# Reshaping a minibinder against thiamine-phosphate synthase

The starting design is a helical minibinder of 70 residues, and modelling cannot say with confidence how it sits on its target, thiamine-phosphate synthase from Campylobacter jejuni. All structures here are computer-generated, and the effects on binding are predicted from them rather than measured.

Target sequence: MKNKLDLSLYLVATKGSKSEECFLNTLENAIKGGVSIIQLREKELNAREFYKLGLKVQKLCKSYKIPFLINDRVDIALALDADGVHLGQEDLEAKLARKLLGDEKIIGLSLKKLEQLEFIQGVNYLGCGAIKATPTKESSLLSLELLSQICDKSPIGVVAIGGIDKEALVELKGINLSGVAVVRAIMDAKDAFLAAKELKRKIYENLSLK

Starting binder: MTVAEFLAAVRRRAQRHARERADSPEELAALDRMLDDSLDEYVDIADEEDGGNGDATEEERAARRARLRR

Co-folded model of the target and the binder:
């Protein structure tokens, strides 16, 4: 990789009930507000719909030179020639995904336990959470103590995720994070540009990103 | 370049990566199977994006899959 990956404000995006036009406008405004990387996450779309939406999001991301990742589906990422994937522990092993994607694509991996650091070959960054309860995903909570231990032991960047909003950022002070990932704090905001801009400011005020 | 030609090129690149990086013949076979399994899902998507109407027969779909595997 020629440049280091900027994980500071990571948007995980789902279209949901938005029109496609509204969704793409929201993403564009979020980018203009300071989002540095986007993951498209679609659990309810069939493969056809996910691929078609992915083409449009990818085009937008390319025009702003924002890395564009696909959640879970390595096959869809390959079909789109996306910039990479984000995988959970129940998805294709990251080692195997690296072999399909080659050396230049980004692989993120969700991690919930220290022991899982043994299995991060080929991974560029970790996602760790949920930090706070969120309607978006049913998930057990990760204590701030465990998050800090993971960040201190990890040889690669760690992004905190799950229920992150402006208020949660204060609680993350002192933890050796590379960034934070948000969903609803931007996707459900009245003004995605202003929401992203304020989150970015709060990140710089509260976190010492590694 | 059509969407189908793009997908075929991406698939060929992924297969090259897998052959260069697999730790065993068994791992290579598993990686190749994953690439082959995903192709059928994308034939209709490629046709629609290139202006197709999605009415292809199974014979036409099989022929398209064969071309995309090359």
């Amino acid at each position: 990789m020629k440049n280091k990956l900027d994980l500071s404000l990571y948007l995980v995006a789902t279209k949901g009930s938005k029109s496609e036009e509204c969704f793409l406008n929201t993403l564009e405004n979020a980018i203009k507000g300071g989002v540095s990387i986007i993951q498209l996450r679609e659990k309810e779309l069939n493969a056809r719909e996910f691929y078609k939406l992915g083409l449009k999001v990818q085009k937008l991301c390319k025009s702003y030179k924002i890395p564009f990742l696909i959640n879970d589906r390595v096959d869809i990422a390959l079909a789109l020639d996306a910039d990479g994937v984000h995988l959970g522990q129940e998805d294709l092993e990251a080692k195997l995904a690296r072999k399909l994607l080659g050396d230049e694509k980004i692989i993120g991996l969700s991690l919930k336990k220290l022991e899982q650091l043994e299995f991060i070959q080929g991974v560029n960054y970790l996602g760790c959470g949920a930090i706070k309860a969120t309607p978006t995903k049913e998930s057990s909570l990760l204590s701030l103590e465990l998050l800090s231990q993971i960040c201190d032991k990890s040889p690669i960047g760690v992004v905190a995720i799950g229920g992150i909003d402006k208020e949660a950022l204060v609680e993350l002070k002192g933890i050796n994070l590379s960034g934070v990932a948000v969903v609803r704090a931007i996707m459900d905001a009245k003004d995605a540009f202003l929401a992203a801009k304020e989150l970015k400011r709060k990140i710089y005020e509260n976190l010492s990103l590694k | 370049m059509t969407v189908a030609e793009f997908l075929a090129a991406v698939r060929r690149r992924a297969q090259r990566h897998a052959r260069e990086r697999a730790d065993s013949p068994e791992e290579l076979a598993a990686l190749d199977r994953m690439l082959d399994d995903s192709l059928d899902e994308y034939v209709d998507i490629a046709d629609e994006e290139d202006g197709g109407n999605g009415d292809a027969t199974e014979e036409e779909r099989a022929a398209r899959r064969a071309r995309l595997r090359r």

Each step makes one or more swaps in the running best, initially this binder, and is compared with it.

## Step 1

Q: What does A18Y do in the binder's first helix?

A: It makes little difference in silico and is dropped. Trading a methyl group for an aromatic ring leaves the binder's placement just as uncertain.

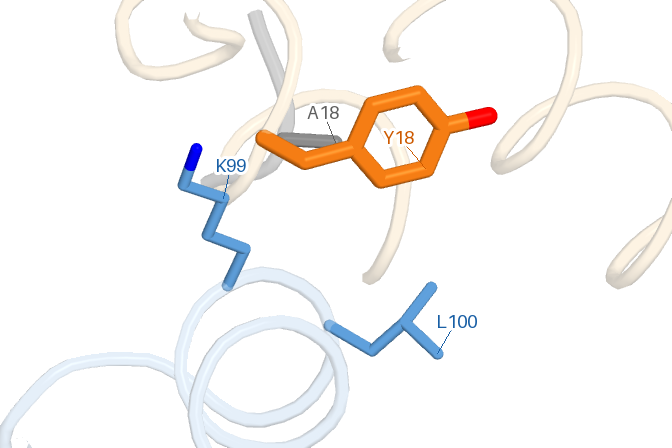
A18Y, with the old side chain in gray, the new in orange, and target Lys99 and Leu100 in blue. Each close-up shows one of several predicted models, with close polar atoms joined by dashes; the text goes by what most predictions agree on, which may be fewer bonds.

## Step 2

Q: How do V10I, A18E, D23A and L35F fare together?

A: They underperform in silico, so the starting design stays. The swaps enlarge hydrophobic side chains in the first two helices, add an acid to the first and remove one from a loop. Neither design docks convincingly, so contacts cannot explain the decline.

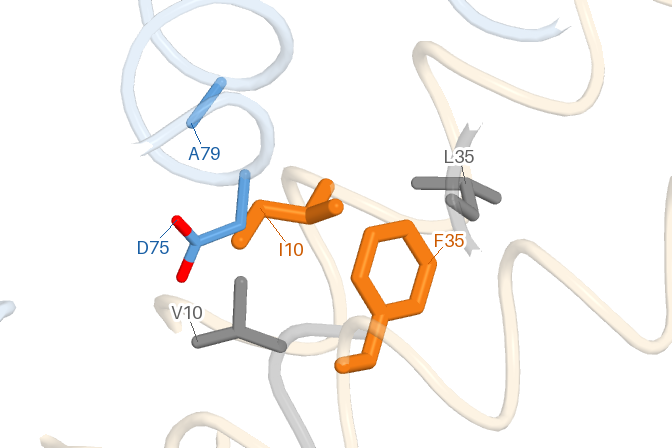
V10I and L35F near target Asp75 and Ala79, with the old binder laid onto the new pose.

## Step 3

Q: What follows from Y42W in the second helix?

A: This swap outperforms the start by a wide margin in silico and gives a new running best. The binder now has a defined pose, with Trp42 resting against target Leu78 and Ala79. The indole, broader than tyrosine's ring, probably covers this hydrophobic patch well enough to anchor the helix.

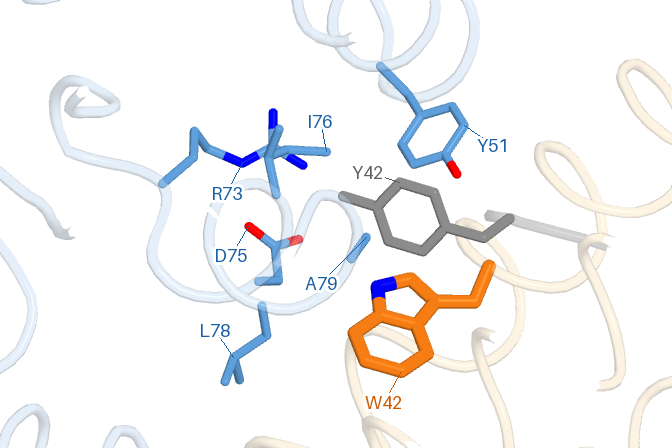
Y42W among target Tyr51, Arg73, Asp75, Ile76, Leu78 and Ala79.

## Step 4

Q: What about H17R in the first helix with E27D in the second?

A: The pair underperforms severely in silico and is discarded. Binder His17 had hydrogen-bonded to the backbone of target Leu100 and Gly102, while binder Glu27 lay against target Leu96 and formed a salt bridge with Lys99. Now no reliable pose remains. Arginine may be too long or aspartate too short, but their effects cannot be separated.

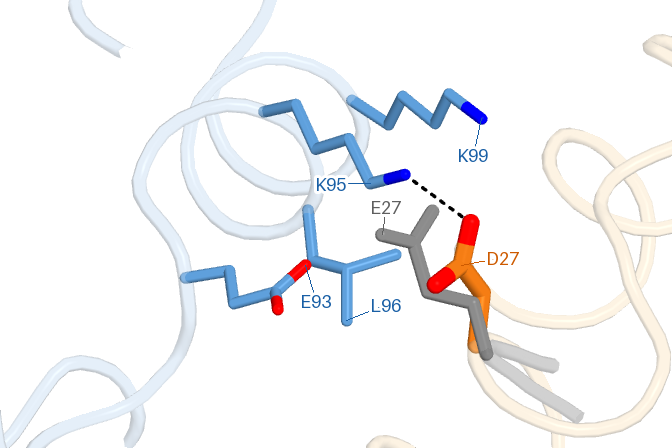
E27D near target Leu96 and Lys99, with the old binder overlaid on the new pose.

## Step 5

Q: Does G54P, in a binder loop, change anything?

A: It slightly outperforms the running best in silico and is kept. Neither residue holds a contact with the target, though binder Val3 now meets target Tyr51 and binder Ile45 meets target Arg48. Proline restricts the backbone, so a stiffer loop may help indirectly.

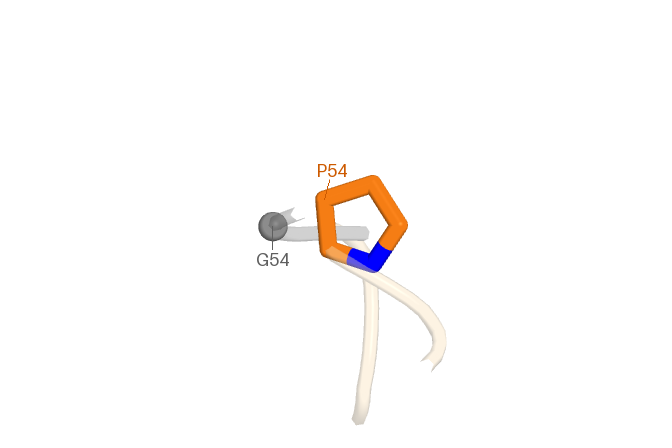
G54P, with no target residue close enough to draw.

## Step 6

Q: What comes of V10L and H17N, both in the first helix?

A: The result is a tie in silico, and neither is adopted. Binder position 10 shifts from target Leu78 to Ala79 and Asp81, and Asn17, like histidine, hydrogen-bonds to the target backbone. Any benefit may be offset by binder Val3 leaving target Tyr51 and binder Met34 leaving target Leu100.

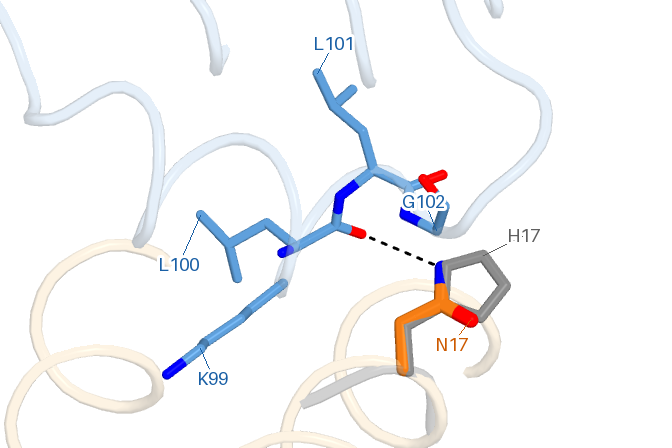
H17N beside target Lys99, Leu100, Leu101 and Gly102.

## Step 7

Q: How does the second helix take M34V?

A: Performance in silico is about level, so methionine stays. The shorter valine still reaches target Leu92 and Leu100 but loses Val74. A new salt bridge from binder Asp44 to target Arg48 is among the gains that may compensate for reduced packing by binder Ala14 and His17.

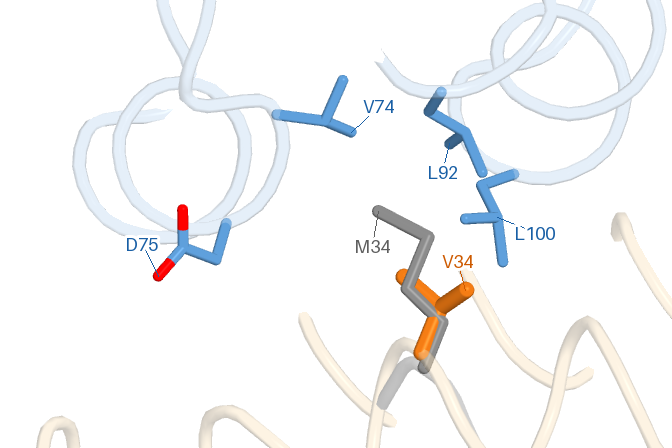
M34V with target Val74, Asp75, Leu92 and Leu100.

## Step 8

Q: What happens when H17N joins A30L, E41A and E49M in the second helix?

A: The combination narrowly outperforms the running best in silico, and all four carry forward. Binder Asn17 keeps the backbone hydrogen bond to target Leu100, and binder Leu30 grazes target Leu96. Removing binder Glu41 sacrifices a salt bridge with target Arg73 but may relieve repulsion from target Asp75. Binder Met49 covers target Lys52 as well as Tyr51, which glutamate already touched. No single swap can claim the gain.

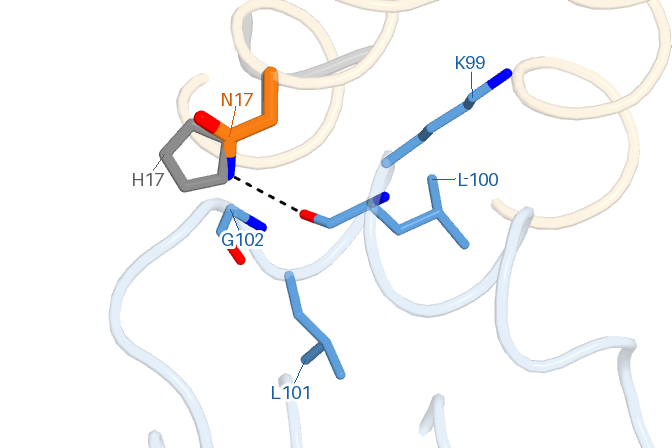
H17N facing target Lys99, Leu100, Leu101 and Gly102.

## Step 9

Q: Where do N17Q, A18W, R21Q and E48Q lead?

A: In silico the design underperforms heavily and is set aside. Its placement becomes uncertain. The glutamines at 21 and 48 remove charges that paired the first helix with target Asp103 and the second with target Lys52. Added bulk might also disturb the hydrogen bonds from binder Asn17 and Ala18 to the target backbone. Any of these could contribute.

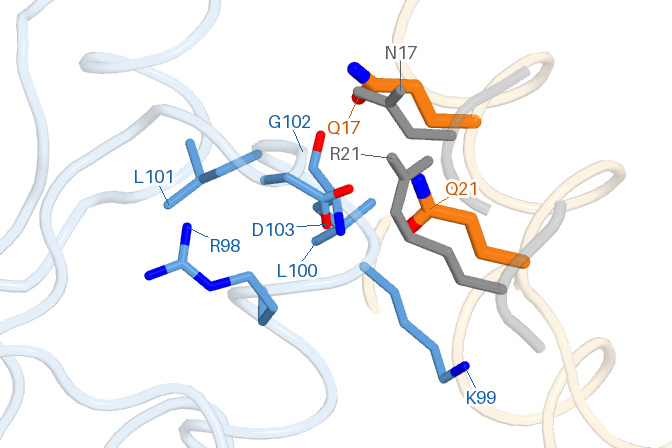
N17Q and R21Q beside the target stretch from Arg98 to Asp103.

## Step 10

Q: What is the effect of I45W in the second helix?

A: It underperforms slightly in silico, so isoleucine remains. Ile45 touches target Ala47 and Tyr51, and tryptophan adds Arg48, Ile76 and Ala79. However, binder Trp42 loses its hydrogen bond to the backbone of target Asp75, suggesting that a second large ring displaces its neighbour.

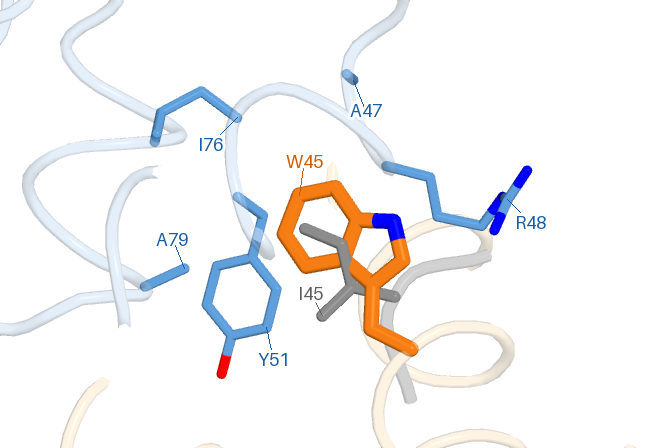
I45W among target Ala47, Arg48, Tyr51, Ile76 and Ala79.

## Step 11

Q: How does the first helix respond to F6R with V10L?

A: The pair outperforms the running best in silico and is retained. Binder Phe6 only brushed target Tyr51, Ala79 and Asp81, and Arg6 makes no lasting contact. Leucine at 10 again trades target Leu78 for Ala79 and Asp81. Arginine may suit a fairly exposed site better than phenylalanine, but neither swap is tested alone.

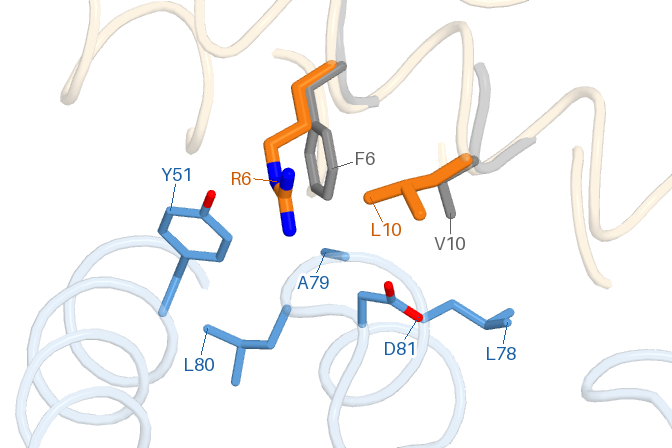
V10L and F6R near target Tyr51, Leu78, Ala79 and Asp81.

## Step 12

Q: Does V3T, early in the first helix, matter?

A: It roughly matches the running best in silico and is not taken up. Threonine, similar in shape to valine, still leans on target Tyr51. Binder Arg6 gains hydrogen bonds to the backbone of target Ala79 and Leu80, without evident benefit.

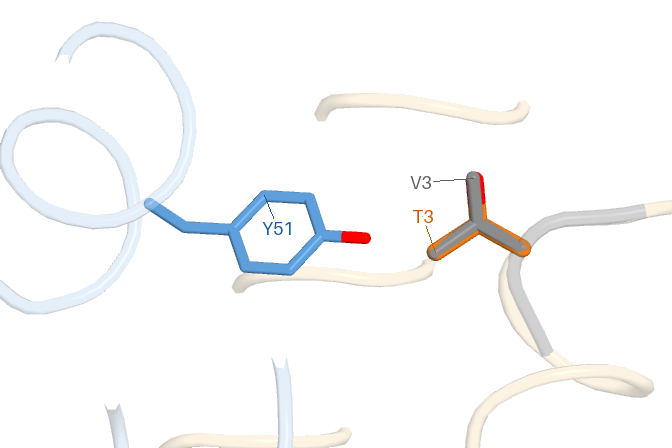
V3T beside target Tyr51.

## Step 13

Q: What do L10V, N17R, R21Y and W42L do together?

A: They underperform by a large margin in silico and are rejected. Binder Leu42 touches target Ala47, giving up tryptophan's hold on Asp75, Leu78 and Ala79. Binder Tyr21 cannot replace the salt bridge to target Asp103. Binder Val10 returns to target Leu78, while binder Arg17 preserves the hydrogen bond to target Leu100. Step 3 makes the missing tryptophan a likely contributor, though it is not isolated here.

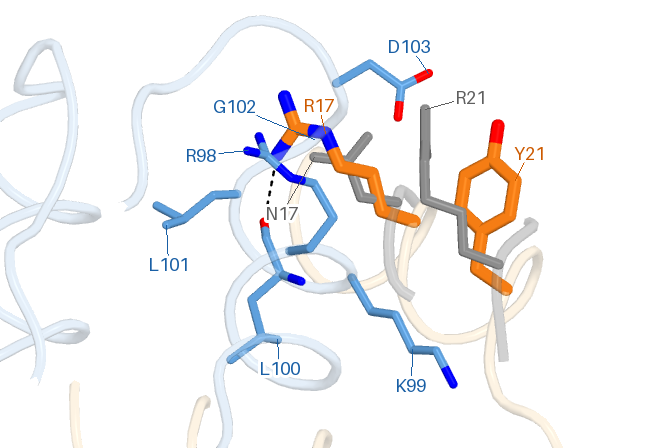
N17R and R21Y near target Lys99, Leu100, Gly102 and Asp103.

## Step 14

Q: What if V3T comes with Q15L in the first helix and E58P in the third?

A: By a small margin, this design outperforms the running best in silico and replaces it. Thr3 only skims target Tyr51, where valine packed, and binder positions 15 and 58 have no stable target partner before or after. Binder Arg6 gains a hydrogen bond to the backbone of target Ala79, and binder Ala14 meets target Leu78, so the benefit may be indirect.

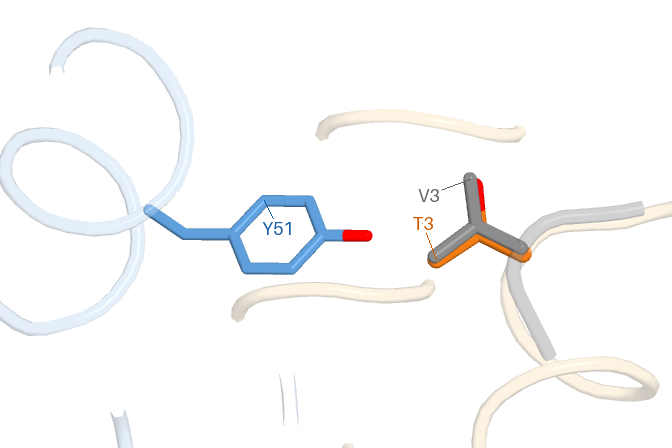
V3T next to target Tyr51.

## Step 15

Q: How does A63E fare in the third helix?

A: The outcome in silico is essentially unchanged, and alanine stays. Neither side chain engages the target, which probably explains why the added charge is tolerated.

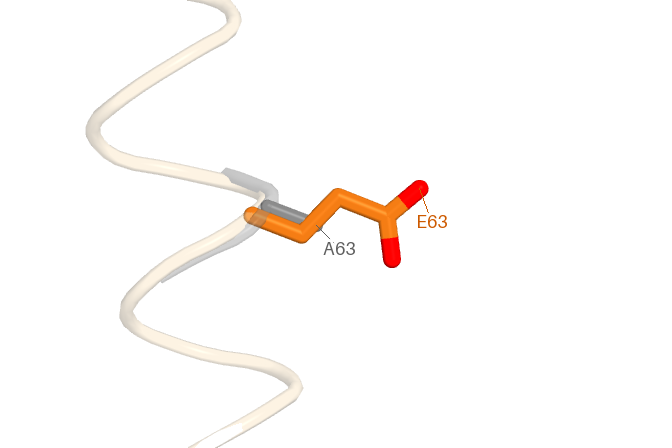
A63E, with no target residue near enough to show.

## Step 16

Q: What does I45M bring to the second helix?

A: It draws level in silico, leaving the running best in place. Flexible methionine retains target Ala47 and Tyr51 and also reaches Ala79, but binder Leu10 loses its contact with that alanine. As with tryptophan, extra reach here seems to redistribute contacts without improving the fit.

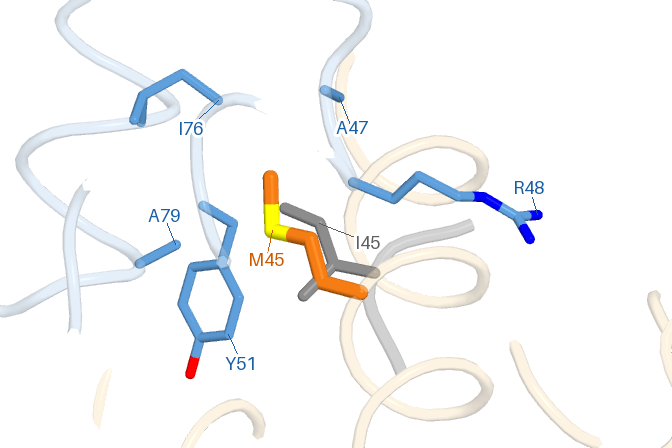
I45M among target Ala47, Arg48, Tyr51, Ile76 and Ala79.

## What this target wants from a binder

The overall best is the design from step 14, which far outperforms the start in silico and has a confidently predicted interface. It carries V3T, F6R, V10L, Q15L, H17N, A30L, E41A, Y42W, E49M, G54P and E58P.

Final binder: MTTAERLAALRRRALRNARERADSPEELALLDRMLDDSLDAWVDIADEMDGGNPDATPEERAARRARLRR

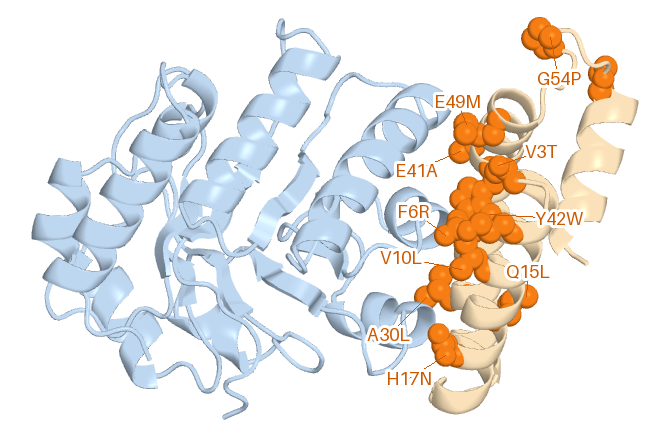
The final complex, with the target in pale blue, the binder in pale orange and side chains that differ from the start as orange spheres.

Above all, the predictions favor tryptophan at binder position 42, covering target Leu78 and Ala79 and hydrogen-bonding to the backbone of Asp75. Nonpolar side chains extend the interface: binder Leu7 and Leu10 on target Ala79, binder Ile45 and Met49 on target Tyr51, and binder Leu31 and Leu35 on target Leu100.

Around this core, the models favor matched polar groups. Histidine or asparagine at binder position 17 suits the target backbone at Leu100. Binder Arg13 and Arg21 pair with target Asp81 and Asp103, respectively. Binder Asp23 and Glu27 meet target Lys99, while binder Asp44 and Glu48 face the target's basic patch of Arg48 and Lys52.

The predictions argue against a smaller residue at 42 and, mildly, against tryptophan at 45. They also suggest caution in neutralizing binder Arg21 or Glu48, shortening Glu27, or placing arginine or glutamine at 17, although those swaps appear only in combinations.